The target is a transposase IS110-like N-terminal domain-containing protein from Bacillota.

Target sequence: MEILIERCCGLDVHKKSITACIITPKGKEIRSFETLTRRLVDLVDWIKSERCSHVAMESTGDYWKPIYNLLELEDVKPIVVNAQHIKAVPGEKRM

Starting nanobody, numbered sequentially along the chain: QVQLQESGGGLVQTGGSLRLSCKASGRTSSIVVMAWSRQAPGKQREFVASIIVSDGTTYYSGSVKGRFTVSRDNAKETVYLQMNDLKPEDSAVYYCAALSVSRRGGYLEPDRYWGRGTQVTVSS

Co-folded model of the target and the binder:
């Protein structure tokens, strides 16, 4: 099955959890995962099942490395983004 | 918002070359990936090539690897696709795409943008 840029994931990476947002043509889904290795495998499985072409992540520390390494091993294109290059949407409420 | 405009498509003989361009405008500082995809009549859109803006890492589909090169001019916010050794099966509408990200409070949202496409036709 083809990997398409229309299917992408954003990861907000913290010490003990990752919040993932997958966007596809059908919509948006958000899930949270613990940073334990087995739960990171579940996250990667979900990203692959949605056929995401690229995974962008933000991390203020080094917490991104475990999920980054798993994504690379699974041939999913991980990207660490700098906070300066991320636009905050003013006034948007949390879901 | 990001706006993308492709150019450089046309008719070319088998074995020939074309160079496509895609200029990004608007909020281009948030772009993390620039990519090319293509769609032939009656077929699904397929990935062609991408480039990571921050470090220049490139990716290619197997069908174009070794023949196509993606590159970026940082000063002009433009990405290129150099297509060499073109074959009739490369005929398609080529779309430029961009991936950016936004902070939505508790999560990081990917935003995707597409150009209108440019036609490439490779004759026998």
């Amino acid at each position: 099955m083809e990997i398409l840029i229309e299917r992408c994931c954003g990861l907000d990476v913290h010490k003990k959890s990752i919040t993932a947002c997958i966007i596809t043509p059908k919509g948006k889904e958000i899930r949270s995962f613990e940073t334990l290795t087995r739960r990171l495998v579940d996250l990667v499985d979900w990203i692959k099942s949605e056929r995401c072409s690229h995974v962008a992540m933000e991390s203020t520390g080094d917490y991104w490395k475990p999920i980054y390494n798993l994504l690379e091993l699974e041939d999913v294109k991980p990207i660490v983004v700098n906070a300066q290059h991320i636009k905050a949407v003013p006034g948007e409420k949390r879901m | 918002q990001v706006q993308l405009q492709e150019s450089g498509g046309g008719l070319v003989q088998t074995g020939g070359s074309l160079r496509l361009s895609c200029k990004a405008s608007g909020r281009t500082s948030s772009i993390v990936v620039m990519a090319w995809s293509r769609q032939a009549p009656g077929k699904q859109r397929e990935f062609v090539a991408s480039i990571i803006v921050s470090d220049g890492t490139t990716y290619y589909s197997g069908s174009v690897k070794g023949r196509f090169t993606v590159s970026r001019d940082n000063a002009k916010e433009t990405v290129y696709l150099q297509m060499n050794d073109l074959k009739p099966e490369d005929s398609a509408v080529y779309y430029c795409a961009a991936l950016s990200v936004s902070r939505r409070g508790g999560y990081l949202e990917p935003d995707r943008y597409w150009g209108r496409g440019t036609q490439v036709t490779v004759s026998s």

Every structure and outcome here is a computed prediction, not a laboratory measurement.

Problem: The first mutant changes Y to R at position 107 and P to F at position 110, both in the binder's CDR3 loop. Y107 touches target C21 and I30 and hydrogen-bonds to K28, while P110 nestles against target C8, C9, C21 and I23. Is the predicted effect on affinity enhancing, neutral or detrimental?

Solution: Detrimental, so the starting design remains the baseline. The arginine puts a positive charge beside target K28, and the phenylalanine leaves C21 and I23 for H54 through A56. Either could hurt.

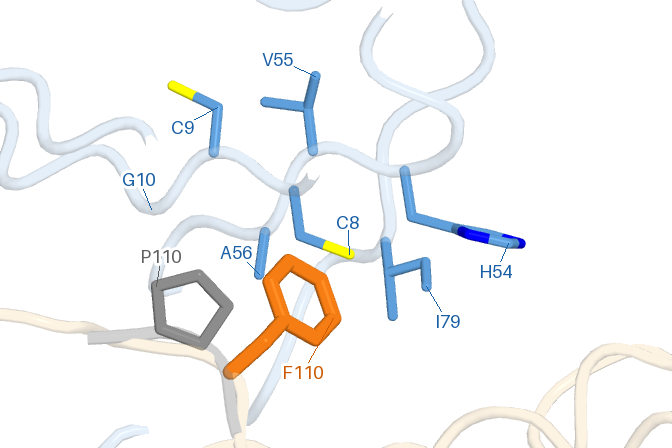
P to F at position 110 near target C8, C9 and H54, with the old side chain gray, the new one orange and target residues blue. The close-ups each come from a single predicted structure, whose polar contacts are dashed; the description keeps to bonds found in a majority of the models.

Problem: Binder L108 rests on target G10, L11, M57 and I86, and binder R112 touches I23 and hydrogen-bonds to the E6 backbone. Is predicted binding better with L to I at position 108 and R to I at position 112?

Solution: No, worse. Binder I108 loses target M57, and I112 reaches target C8 but lacks the hydrogen bond. Shape may matter at 108 as well as hydrophobicity.

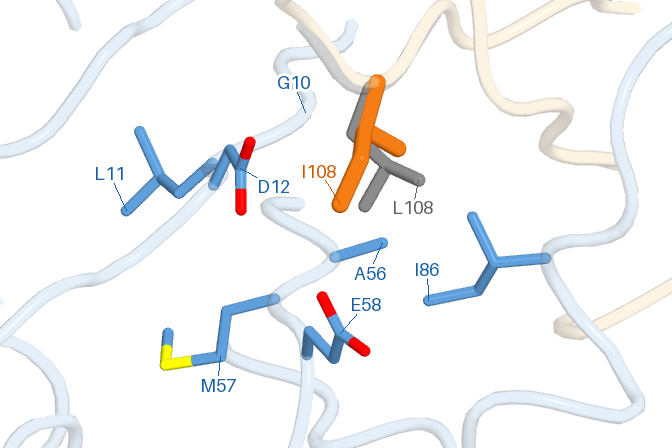
L to I at position 108, near target G10, M57 and I86.

Problem: Binder A97 touches target I5, and P110 covers the target's cysteine patch. How do A to K at position 97 and P to D at position 110 affect modelled binding?

Solution: Very negatively, most likely. No reliable pose emerges, so contacts cannot explain it, though burying charges against nonpolar surfaces is usually costly.

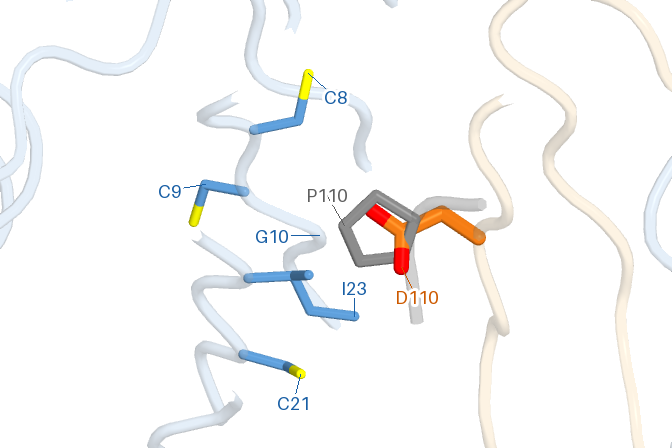
P to D at position 110, overlaid on the baseline pose beside target C8, C21 and I23.

Problem: In CDR1, S29 grazes target H85, while binder L108 fills the space by target M57 and I86. Do S to G at position 29 and L to A at position 108 raise, lower or preserve predicted binding?

Solution: They lower it. Binder G29 still grazes H85, but A108 keeps only target G10. Alanine is probably too short.

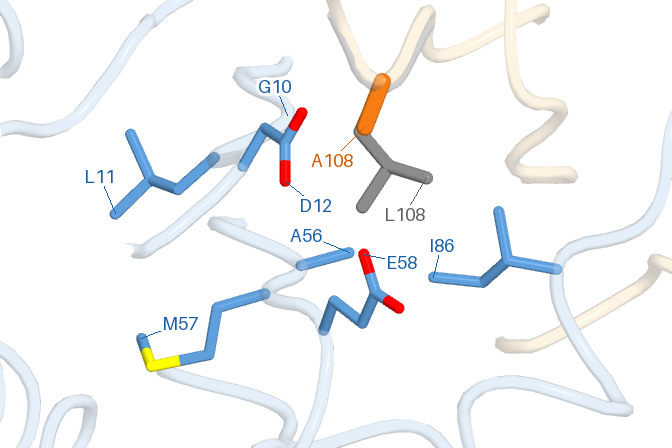
L to A at position 108, near target G10, L11 and M57.

Problem: Binder R103 forms salt bridges with target D12 and E58, and P110 sits on the target's cysteines. True or false: R to Y at position 103 with P to M at position 110 weakens predicted binding.

Solution: True, by a lot. The pose is too uncertain to read, but removing a paired charge and a loop-stiffening proline could both contribute.

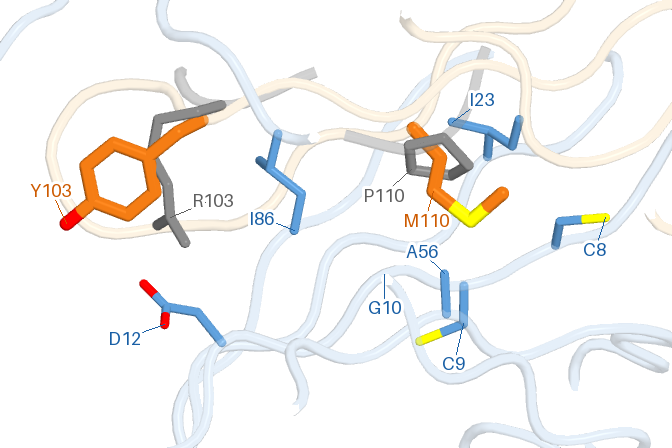
R to Y at position 103 and P to M at position 110, near target C8, D12 and I23.

Problem: Binder S30 only brushes target H85, and S54 in CDR2 has no stable partner. In which direction do S to G at position 30 and S to I at position 54 push predicted binding?

Solution: Upward, and this mutant becomes the baseline. Binder G30 still brushes H85, while I54 takes over target V81 from binder V101. The new hydrophobic contact may help, though neither change is tested alone.

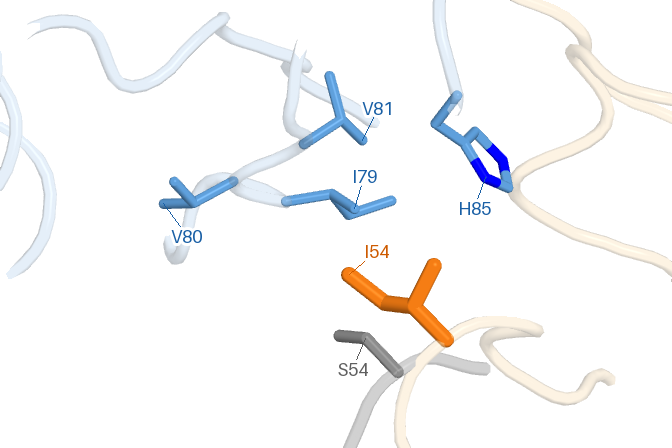
S to I at position 54, near target I79, V81 and H85.

Problem: In this baseline, binder R27 leans on target P90, and L108 still meets target M57 and I86. How would you classify the predicted effect of R to S at position 27 with L to R at position 108?

Solution: Strongly detrimental. Binder S27 has no lasting contact. R108 gains salt bridges to target D12 and E58 but loses M57 and I86, and binder R103 loses its own bridge to D12. The new charge pairs apparently cannot repay those losses.

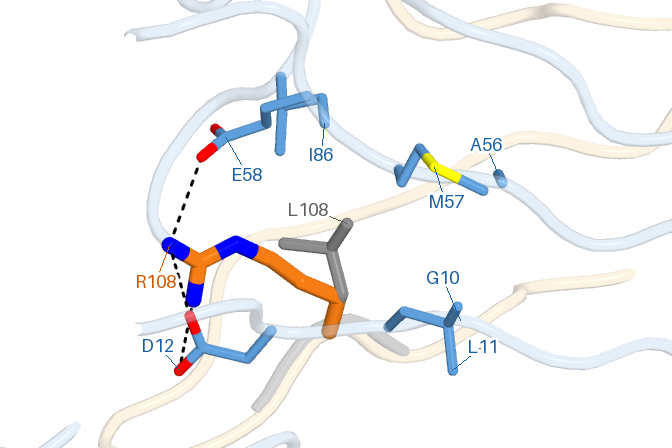
L to R at position 108, near target D12, M57 and E58.

Problem: Binder G105 skims target K93 and R94, and P110 lies against target C8, C9, C21 and I23. Is binding expected to improve with G to A at position 105 and P to S at position 110?

Solution: No, it worsens. A105 makes no steady contact, and S110 trades packing for hydrogen bonds to the backbone of target C8 and C21. This patch seems to prefer a snug nonpolar ring.

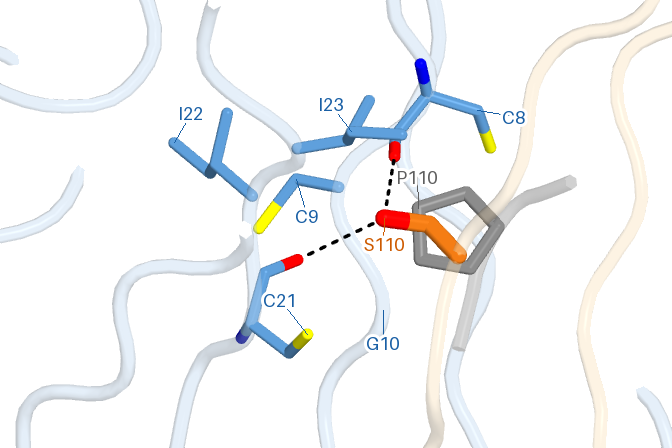
P to S at position 110, near target C8, C21 and I23.

Problem: Binder S50 in CDR2 has no regular partner, while P110 spans target C8, C9, C21 and I23. What is the predicted impact of S to W at position 50 and P to Q at position 110?

Solution: Sharply negative, most likely. W50 reaches target K77, and Q110 hydrogen-bonds to the target's C9 backbone but leaves C21 and I23. Again, a polar contact looks like a poor substitute for proline's fit.

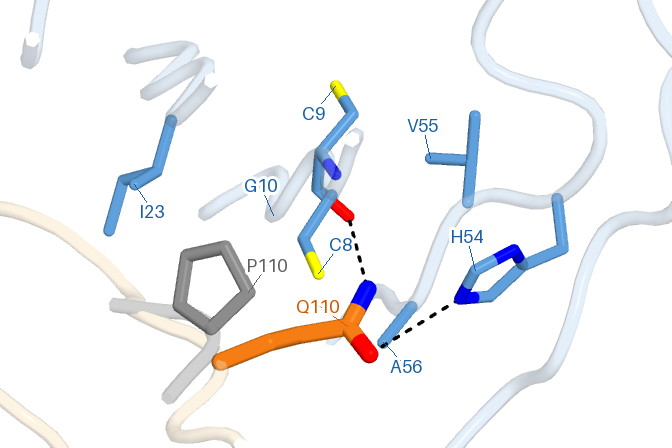
P to Q at position 110, near target C8, C9 and A56.

Problem: Binder R27 touches target P90, and S102 lightly meets target I86, K87 and V89. Do R to A at position 27 and S to P at position 102 raise, lower or preserve computed affinity?

Solution: They lower it. A27 lets go of the target, and P102 remains peripheral. Binder V101 slides from target I86 to A56 and V81, and binder P110 loses C21, suggesting that the new proline distorts CDR3.

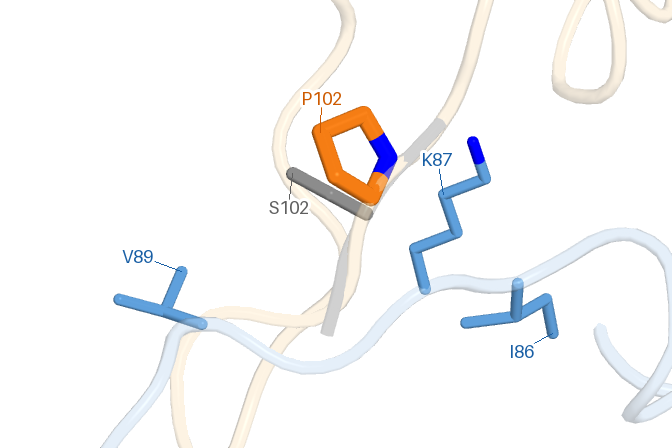
S to P at position 102, near target I86, K87 and V89.

Problem: V33 in CDR1 touches target H54, while R104 in CDR3 touches target V89 and forms a salt bridge with E92. True or false: V to M at position 33 with R to S at position 104 weakens predicted binding.

Solution: False; it improves, and both changes join the baseline. The longer M33 keeps target H54 and adds I79, which may help. S104 has no steady partner, so that salt bridge appears dispensable.

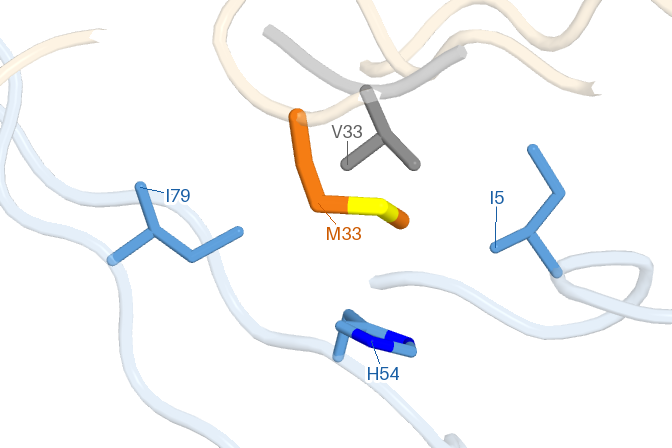
V to M at position 33, near target I5, H54 and I79.

Problem: Binder S29 grazes target H85, and Y107 lies across target C21, K28 and I30, hydrogen-bonding to K28. Which way do S to T at position 29 and Y to N at position 107 move predicted binding?

Solution: Steeply downward. T29 stays marginal, and N107 only skims target D12, T19 and I30. Losing the tyrosine's broad ring and hydrogen bond is the likelier cause.

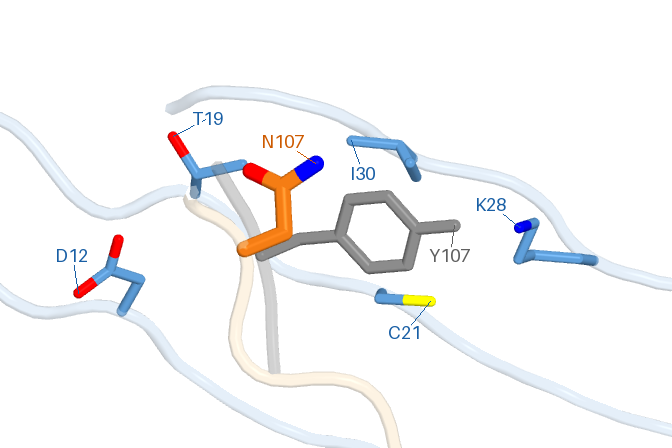
Y to N at position 107, near target C21, K28 and I30.

Problem: In the binder's CDR2, I52 touches target I79, and I54 now rests on target H85. Are I to V at position 52 and I to M at position 54 together predicted to be enhancing, neutral or detrimental?

Solution: Neutral, so the baseline stands. V52 keeps target I79, and M54 moves to target N82. This edge seems to tolerate different hydrophobic shapes.

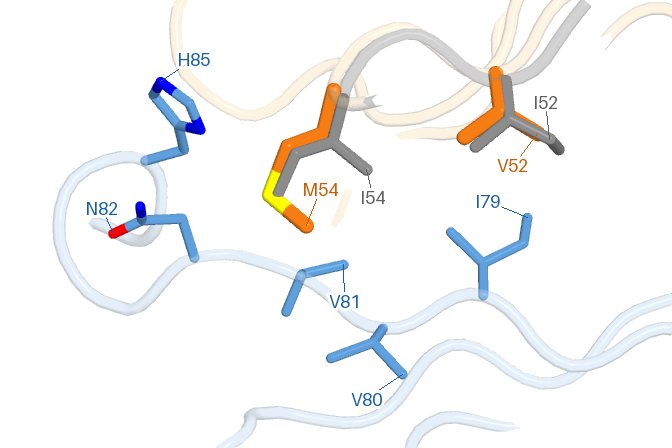
I to V at position 52 and I to M at position 54, near target I79, N82 and H85.

Problem: In CDR3, L99 touches target C8 and H54, while R112 meets target I5, E6 and I23 and hydrogen-bonds to the E6 backbone. Is modelled binding better with L to K at position 99 and R to Y at position 112?

Solution: Yes, and this becomes the baseline. K99 lies along target I5 and C8 and hydrogen-bonds to the backbone of L4 and R7. Y112 covers target E6 and C8, and binder W114 gains a hydrogen bond to E6. Lysine's nonpolar stem and polar tip plausibly suit this spot, but the gain belongs to the pair.

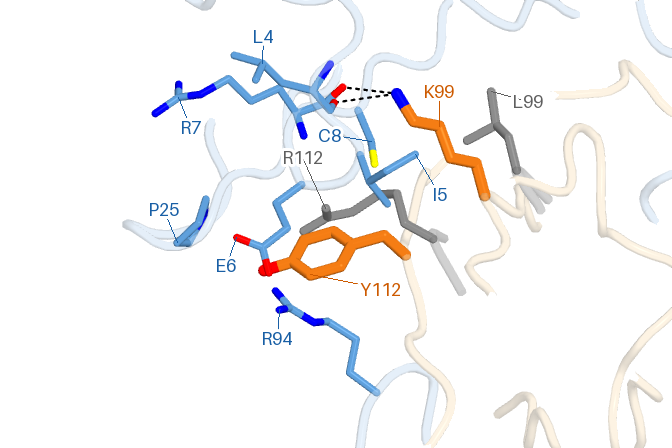
L to K at position 99 and R to Y at position 112, near target L4 through C8.

Problem: Binder E109 touches target I23 and forms a salt bridge with K28, while Y112 covers target E6 and C8. How do E to V at position 109 and Y to R at position 112 affect predicted binding?

Solution: Very negatively, most likely. R112 gains a salt bridge to target E6, but binder W114 loses its packing there. V109 hardly reaches target I23 and cannot pair with K28, which may be the larger loss.

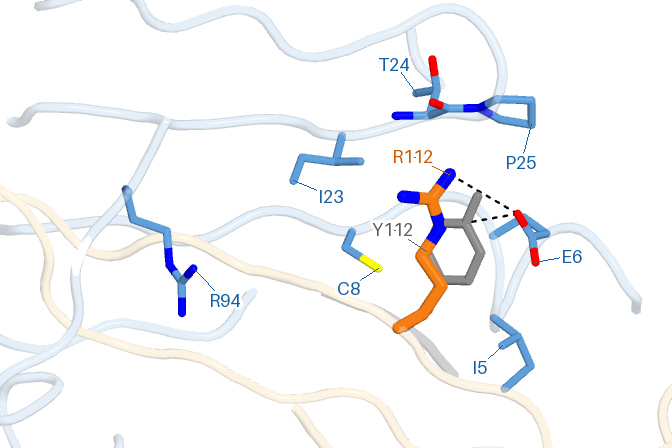
Y to R at position 112, near target E6, C8 and T24.

Problem: Y59 in CDR2 touches target I3 and hydrogen-bonds to the M1 backbone, and Y112 rests on target E6 and C8. In which direction do Y to K at position 59 and Y to D at position 112 push predicted binding?

Solution: Far downward, and the pose shifts. K59 pairs with target E6, D112 touches only target I5, and binder K99 loses both backbone hydrogen bonds. Losing two rings and placing an acid near E6 may unseat the binder.

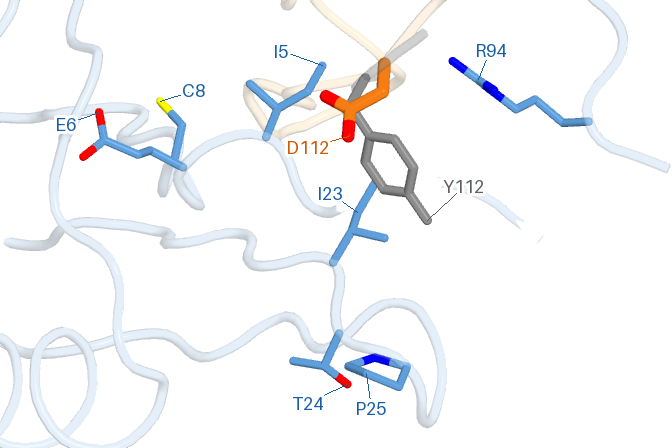
Y to D at position 112, near target I5, E6 and C8.

The best design carries G30, M33, I54, K99, S104 and Y112. Its modelled interface is confident, and it is predicted to bind far better than the start.

Final sequence: QVQLQESGGGLVQTGGSLRLSCKASGRTSGIVMMAWSRQAPGKQREFVASIIVIDGTTYYSGSVKGRFTVSRDNAKETVYLQMNDLKPEDSAVYYCAAKSVSRSGGYLEPDYYWGRGTQVTVSS

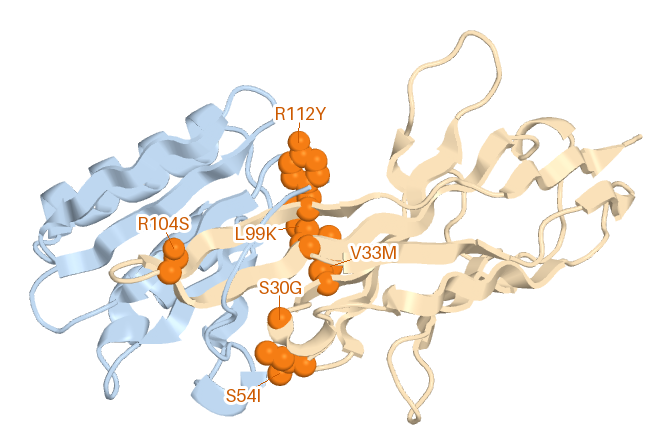
The final complex, with the target pale blue, the binder pale orange and side chains that differ from the start as orange spheres.

The predictions favor a binder whose CDR3 fits closely over the target's strands. That means proline at 110 on target C8, C9, C21 and I23, leucine at 108 against target M57 and I86, and tyrosine at 107 and glutamate at 109 engaging target K28. Along the target's N-terminal stretch, they favor a lysine at 99 that reaches the backbone, supported by aromatic binder residues Y59, Y112 and W114. Hydrophobic side chains at binder positions 33, 52 and 54 suit the surface around target H54, I79 and H85, with some freedom of shape at 52 and 54.

Because the changes come in pairs, each single-position preference is an inference. Still, the predictions argue against replacing binder P110, shrinking, reshaping or charging L108, removing the tyrosines at the interface, placing like charges together, or giving up close packing at 108 and 110 for new polar contacts.